Engineer: The target is an OmpR/PhoB-type domain-containing protein from Pseudomonas, with this sequence: MRAIPPTMNDLAYADLNLNALKREAICKNKRVVVKGTSFRLLSLLVINANNIVSRQSIFKDVWGFNFDPGTKRIEVQLNYLRKTLRLLGSTAVIETHRGKGLRLVEHS

The starting nanobody, numbered sequentially along its chain, is: QLQLVESGGGLVQAGGSLRLSCTASGSSGRIGWFRQGPGKEREFVAVIYPAFGFTYYVDSVKGRFTISRDNAKNTLYLQMNSLKSEDTAVYYCAAGQGARSSYDYWGKGTRVTVSS

In silico complex, binder last:
């Protein structure tokens, strides 16, 4: 009878789970604490999975900038997140779409 | 089982404002609003991810509608400003887990009629 109870603290996509309270990324039996702005970027990509998130949206939602400052802030976070996803062994992959933005997808 | 009860619907003139409320019996990974206009399919309006602090809107309501949440009252709000006749619909509160595509819990709806 009981449906899966909703949880406030979790997001999921593919084999990747995020816990906002602990700021953790979890895949199977592995977990990694994801620091600050990297966690916010990863969460944004999970919420928008399969859709391109523009550079401007990333700067606005992650850093609160209403403009693209032209810096490598996103690329620094992206390098860290890709390493994190590899350590977790996740099937989730972050794609770079030059001139457009980032997209989280599932690869086998 | 999560229960959702909407309130605040009514008749309002175009250009006016209305605030909808949705009281939830528990918490969820995301909670938001859908609407169904006369002779139309139900469409997404707005969503909030409470623990993550992200909100999203359908393009037709951006800048006019604001979704918000009062954690102490476990209540979701939709502030609707600059209302148009095309906003006439039954508005539903809905909740689901995380980034999953389905919304598993629905309220009965509250009717909003925007007159010219």
């Amino acid at each position: 009878m009981r449906a899966i109870p909703p949880t406030m603290n979790d997001l999921a996509y593919a084999d990747l789970n995020l816990n906002a309270l602990k700021r953790e990324a979890i895949c199977k039996n592995k977990r990694v604490v994801v620091k600050g702005t990297s966690f916010r970027l990863l969460s944004l990509l999970v919420i928008n999975a399969n859709n391109i998130v523009s550079r401007q949206s990333i700067f606005k939602d992650v850093w609160g900038f209403n403009f693209d400052p032209g810096t490598k802030r996103i690329e620094v976070q992206l390098n860290y997140l890709r390493k994190t996803l590899r350590l977790l062994g996740s099937t989730a992959v972050i794609e770079t779409h030059r001139g457009k933005g980032l997209r989280l997808v599932e690869h086998s | 089982q999560l229960q959702l009860v909407e309130s605040g619907g009514g008749l309002v003139q175009a250009g006016g404002s209305l605030r909808l409320s949705c009281t939830a019996s528990g918490s969820s990974g995301r909670i938001g609003w859908f609407r169904q206009g006369p002779g139309k399919e139900r469409e997404f309006v707005a969503v909030i991810y409470p623990a993550f602090g992200f909100t999203y809107y359908v393009d037709s309501v951006k800048g006019r509608f604001t979704i918000s949440r009062d954690n102490a009252k476990n209540t979701l709000y939709l502030q609707m400003n600059s209302l148009k006749s095309e906003d006439t619909a039954v508005y539903y509160c809905a909740a689901g887990q995380g980034a999953r595509s389905s919304y598993d819990y629905w309220g009965k709806g509250t009717r909003v009629t925007v007159s010219s």

Analyst: The structures and binding outcomes here are all predictions, with no experimental measurements behind them.

Engineer: What does S28Y+G29R+Y56N do to the binder?

Analyst: Computed binding goes up, making this candidate the incumbent. Gly29's backbone hydrogen bond to target Thr7 gives way to Arg29's salt bridge and hydrogen bond with target Asp10. Asn56 still hydrogen-bonds to target Asn48 but loses tyrosine's contact with Ile47, while Tyr28 only grazes target Met8. The pose shifts, and binder Ala99 gains a backbone hydrogen bond with target Ala12. No single change can take the credit.

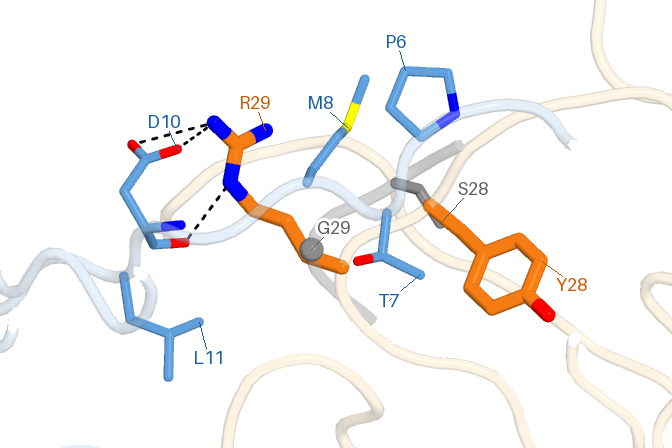
G29R and S28Y are shown near target Thr7, Met8 and Asp10, with old side chains gray, new ones orange and target residues blue. Each close-up shows one of several predicted models, with close polar atoms joined by dashes; some don't hold up in repeat predictions, and the text doesn't count them.

Engineer: And R29F+F54I+Y103K?

Analyst: It scores far below the incumbent. The model finds no reliable pose. Arg29 engages target Asp10 in the incumbent, Phe54 lies against a target helix, and Tyr103 makes no lasting contact, but their replacements' effects cannot be separated here.

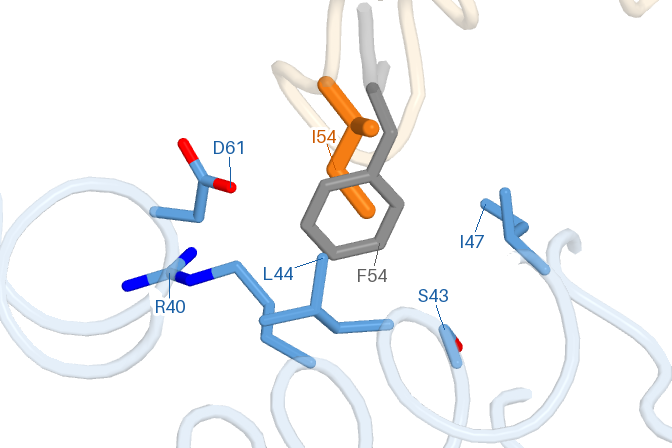
F54I is shown with target Arg40, Ser43, Leu44, Ile47 and Asp61.

Engineer: What about R29W alone?

Analyst: Predicted affinity falls sharply. Where arginine meets target Met8 and Asp10, tryptophan leaves the binder without a dependable placement. Its bulky, rigid ring may be hard to fit beside that target segment.

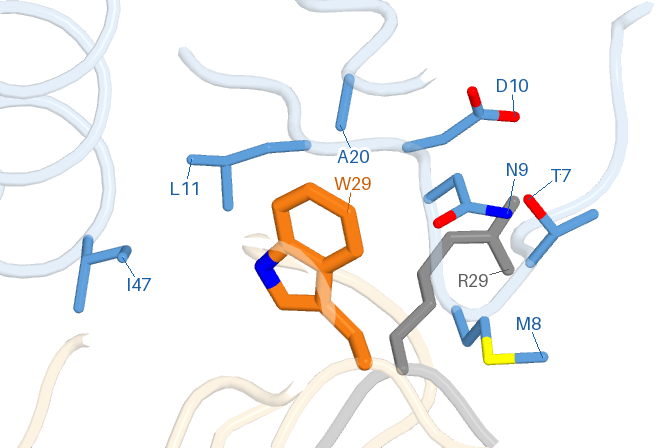
R29W is shown near target Met8, Asn9, Asp10 and Leu11.

Engineer: How does Y28D fare?

Analyst: It is much less likely to bind, by the model. No convincing complex forms. Tyr28 only brushes target Met8, so its contacts do not explain the loss.

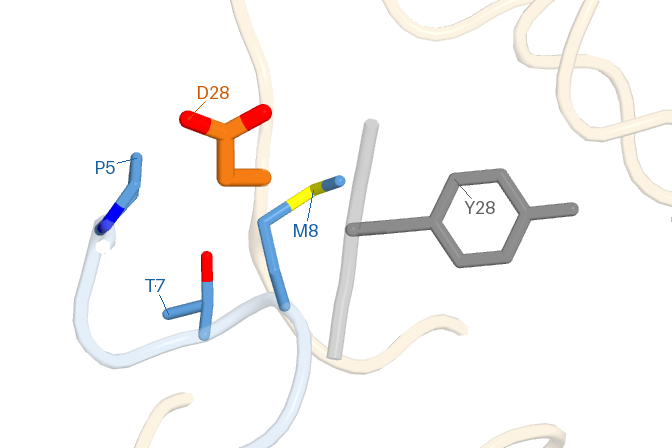
Y28D is shown with target Pro5, Thr7 and Met8.

Engineer: What happens with G26Y+Y49K+A99R?

Analyst: Computed binding goes down steeply, and the pose becomes uncertain. In the incumbent, Gly26 has no steady partner, Tyr49 rests against target Leu11 and Ile47, and Ala99 also meets that leucine. Long, charged side chains may suit this nonpolar patch poorly, though no change is isolated.

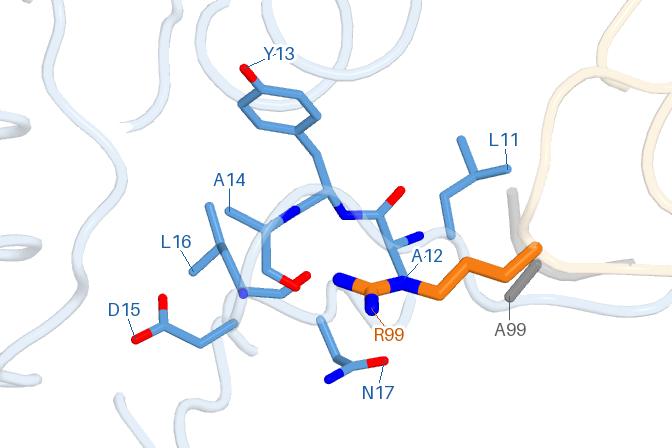
A99R is laid onto the incumbent's pose beside target Leu11, Ala12, Tyr13 and Ala14.

Engineer: And R29G?

Analyst: Predicted affinity rises, and this becomes the incumbent, keeping Tyr28 and Asn56. The restored glycine gives up the salt bridge to target Asp10 and merely skims Met8, while binder Phe52 regains a backbone hydrogen bond to target Arg40. A small, flexible residue may let the binder settle better. The salt bridge is evidently dispensable, which points to S28Y, Y56N or both for the earlier gain.

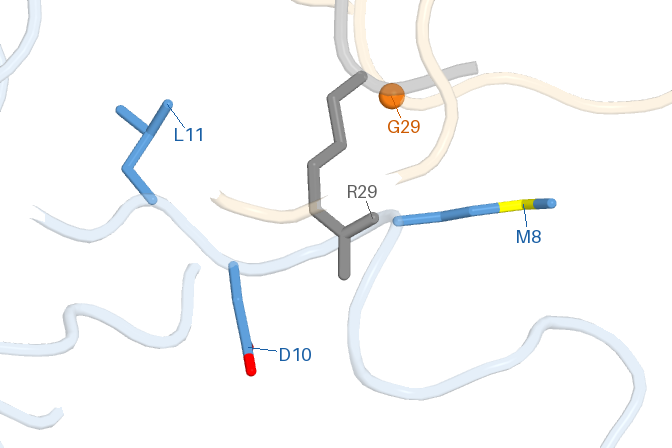
R29G is shown with target Met8, Asp10 and Leu11.

Engineer: What does G98S do?

Analyst: This candidate is expected to be a much weaker binder. Gly98 lightly touches target Thr7 and Asp10, whereas serine leans on target Pro6 in a shifted pose. Despite some new contacts, binder Tyr49 loses target Leu11, and binder Phe52 loses target Asn9 and Leu18. The loop may need glycine's small size or backbone freedom.

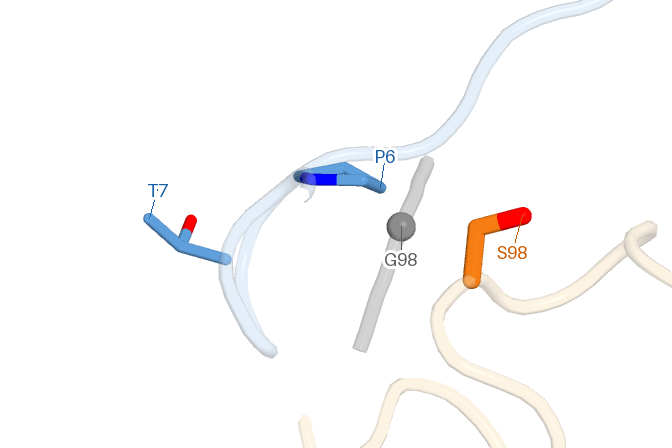
G98S is shown beside target Pro6 and Thr7.

Engineer: How about F52D+F54Y+G98K?

Analyst: It scores far below the incumbent, with no trustworthy pose. Binder Phe52 normally sits among target Leu11, Leu18, Ala20 and Phe39, where burying a charged aspartate would probably be costly. The other changes may contribute too.

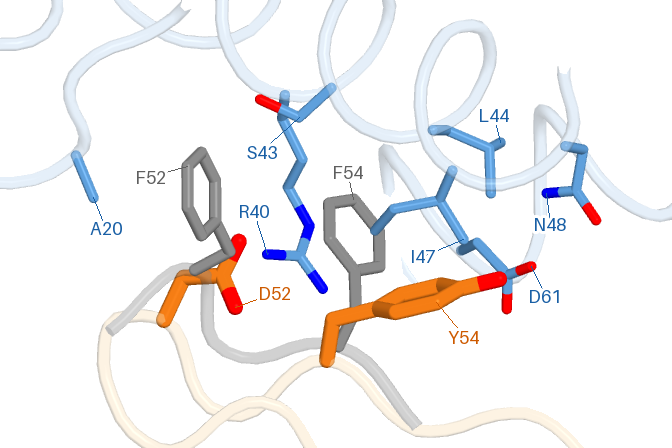
F52D and F54Y are laid onto the incumbent's pose near target Ala20, Arg40, Ser43 and Ile47.

Engineer: And R100W?

Analyst: Computed binding drops a long way. Arg100 contacts target Ala12 and hydrogen-bonds to the backbone of Ala14. In a different pose, tryptophan instead lies against target Arg40, Ser43, Leu44 and Ile47, the patch binder Phe54 covers in the incumbent. The added aromatic ring may favor a competing, poorer arrangement.

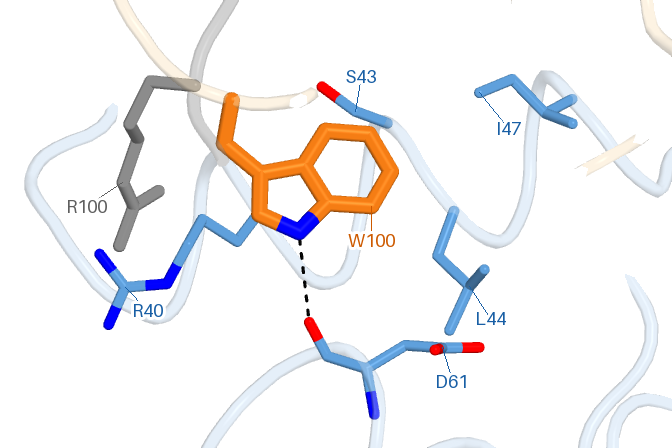
R100W is shown near target Arg40, Leu44, Ile47 and Asp61, with the old binder laid onto the new pose.

Engineer: What comes of F52I?

Analyst: By the model, binding is far less likely. The binder has no settled position. Isoleucine is hydrophobic but shorter and branched, so it probably cannot fill the pocket between target Leu11, Leu18 and Phe39 as the flat phenyl ring does.

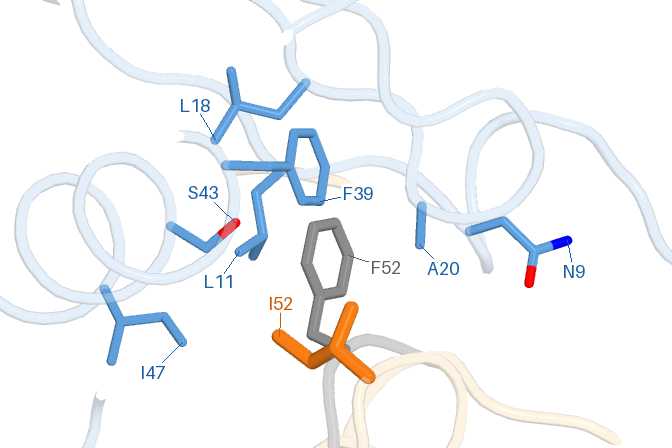
F52I is laid onto the incumbent's pose among target Leu11, Leu18, Ala20 and Phe39.

Engineer: And F54S?

Analyst: Predicted affinity falls heavily, and no reliable pose remains. Phe54 covers the target helix at Arg40, Ser43, Leu44 and Ile47 and reaches Asp61. Small, polar serine presumably offers too little nonpolar surface in its place.

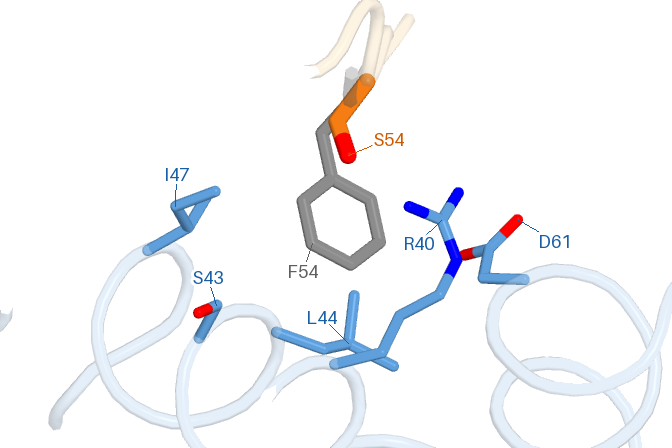
F54S is laid onto the incumbent's pose beside target Arg40, Ser43, Leu44 and Ile47.

Engineer: Where does S27T+G29E+F54Y land?

Analyst: It scores far below the incumbent. The binder docks differently, and Thr27 lacks serine's contact with target Met8. Glu29 forms a salt bridge with target Arg40 but sits near the like-charged Asp61. Tyr54 moves to target Leu11 and Ile47, hydrogen-bonding to the backbone of Ala12. Which change drives this is unclear.

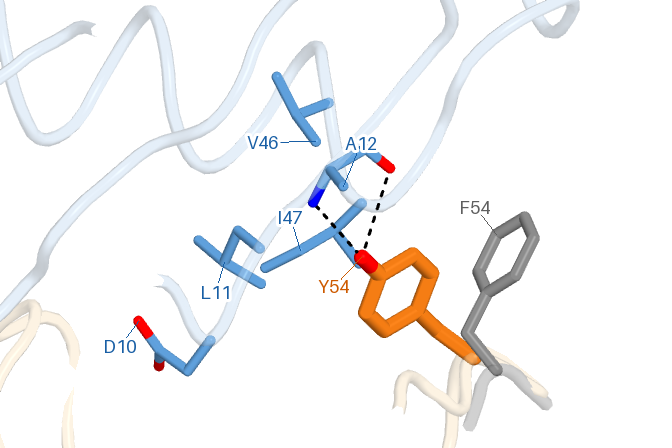
F54Y is shown near target Leu11, Ala12 and Ile47, with the old binder laid onto the new pose.

Engineer: What about F54L?

Analyst: It is expected to be a stronger binder and becomes the incumbent. Leucine keeps phenylalanine's contacts with target Arg40, Ser43, Leu44 and Ile47, dropping only Asp61. Taken with the serine result, this suggests the patch needs a well-fitting hydrophobic side chain, which need not be aromatic.

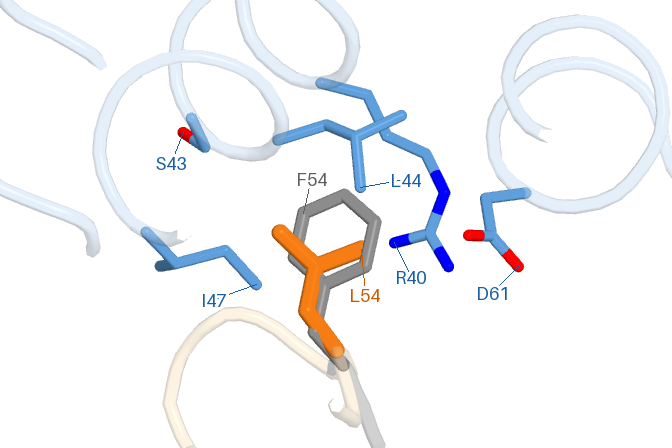
F54L is shown with target Arg40, Ser43, Leu44, Ile47 and Asp61.

Engineer: How does Q97S do?

Analyst: Computed binding goes down sharply. Gln97 makes backbone hydrogen bonds with target Thr7 and Met8 and lies against the methionine, whereas serine only grazes Thr7. The longer side chain may help hold the backbones together.

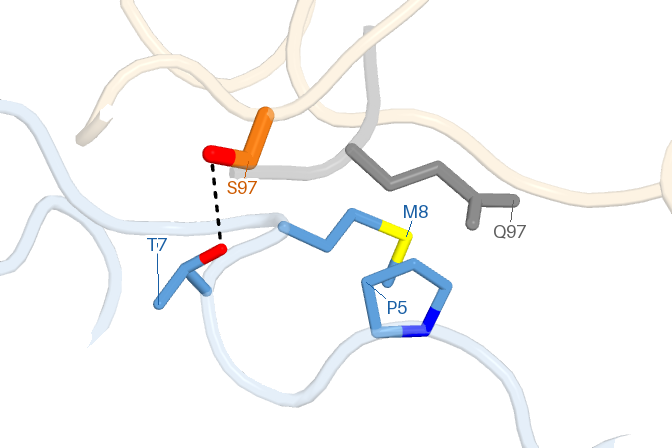
Q97S is shown near target Pro5, Thr7 and Met8.

Engineer: And G29P?

Analyst: There is a large fall in predicted affinity. Proline presses against target Thr7 and Met8, where glycine makes little contact, but binder Gln97 loses its packing against that methionine. The ring may crowd this spot or restrict the loop's backbone.

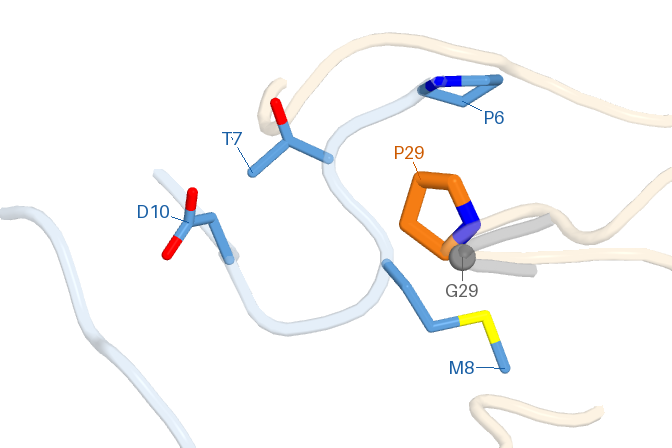
G29P is shown with target Pro6, Thr7, Met8 and Asp10.

Engineer: What does F52H give?

Analyst: It is much less likely to bind, by the model, and has no dependable pose. Histidine keeps a flat ring but is smaller and more polar than phenylalanine, probably a poor match for target Leu11, Leu18 and Phe39.

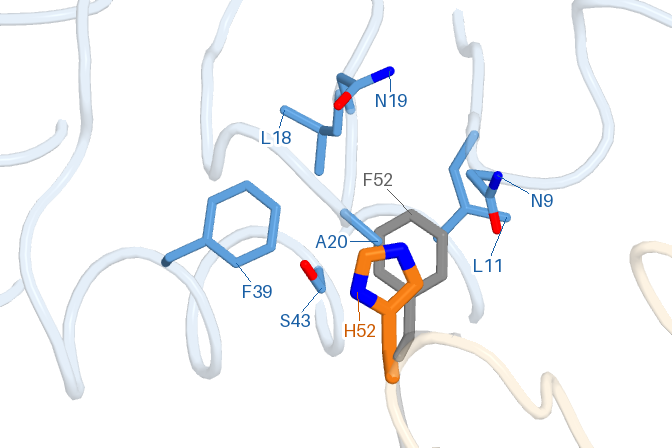
F52H is laid onto the incumbent's pose among target Leu11, Leu18, Ala20 and Phe39.

Engineer: Which candidate is best overall?

Analyst: The one carrying S28Y+F54L+Y56N, which scores far above the start and has a confidently predicted interface: QLQLVESGGGLVQAGGSLRLSCTASGSYGRIGWFRQGPGKEREFVAVIYPAFGLTNYVDSVKGRFTISRDNAKNTLYLQMNSLKSEDTAVYYCAAGQGARSSYDYWGKGTRVTVSS

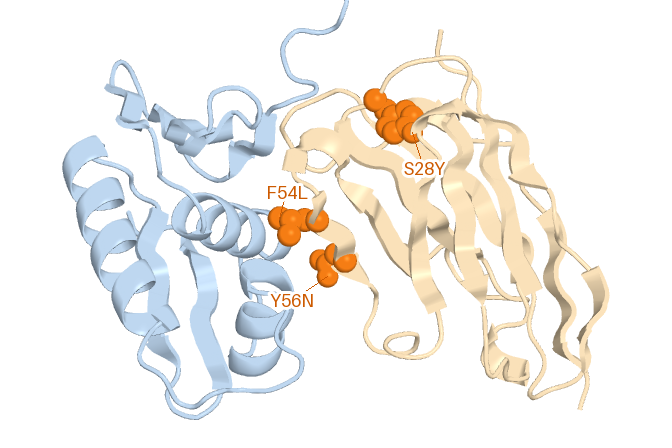
The whole final complex is shown with the target pale blue, the binder pale orange, and the side chains from S28Y, F54L and Y56N as orange spheres.

Engineer: So what does this target want from a binder?

Analyst: The predictions favor two hydrophobic anchors. Binder position 52 wants phenylalanine in the pocket lined by target Leu11, Leu18, Ala20 and Phe39. Position 54 does best with leucine against the target helix around Leu44 and Ile47. Alongside them, binder Tyr49 covers target Leu11 and Ile47, and binder Asn56 hydrogen-bonds to target Asn48.

They also favor keeping the binder loop of Gln97, Gly98, Ala99 and Arg100, which runs along the target from Thr7 to Ala14 and hydrogen-bonds to its backbone. Glycine is preferred at binder positions 29 and 98, even though larger residues make closer contact there.

The changes to avoid, by the model, are smaller or more polar residues at 52, serine at 54, 97 or 98, bulky rings or proline at 29, aspartate at 28 and tryptophan at 100.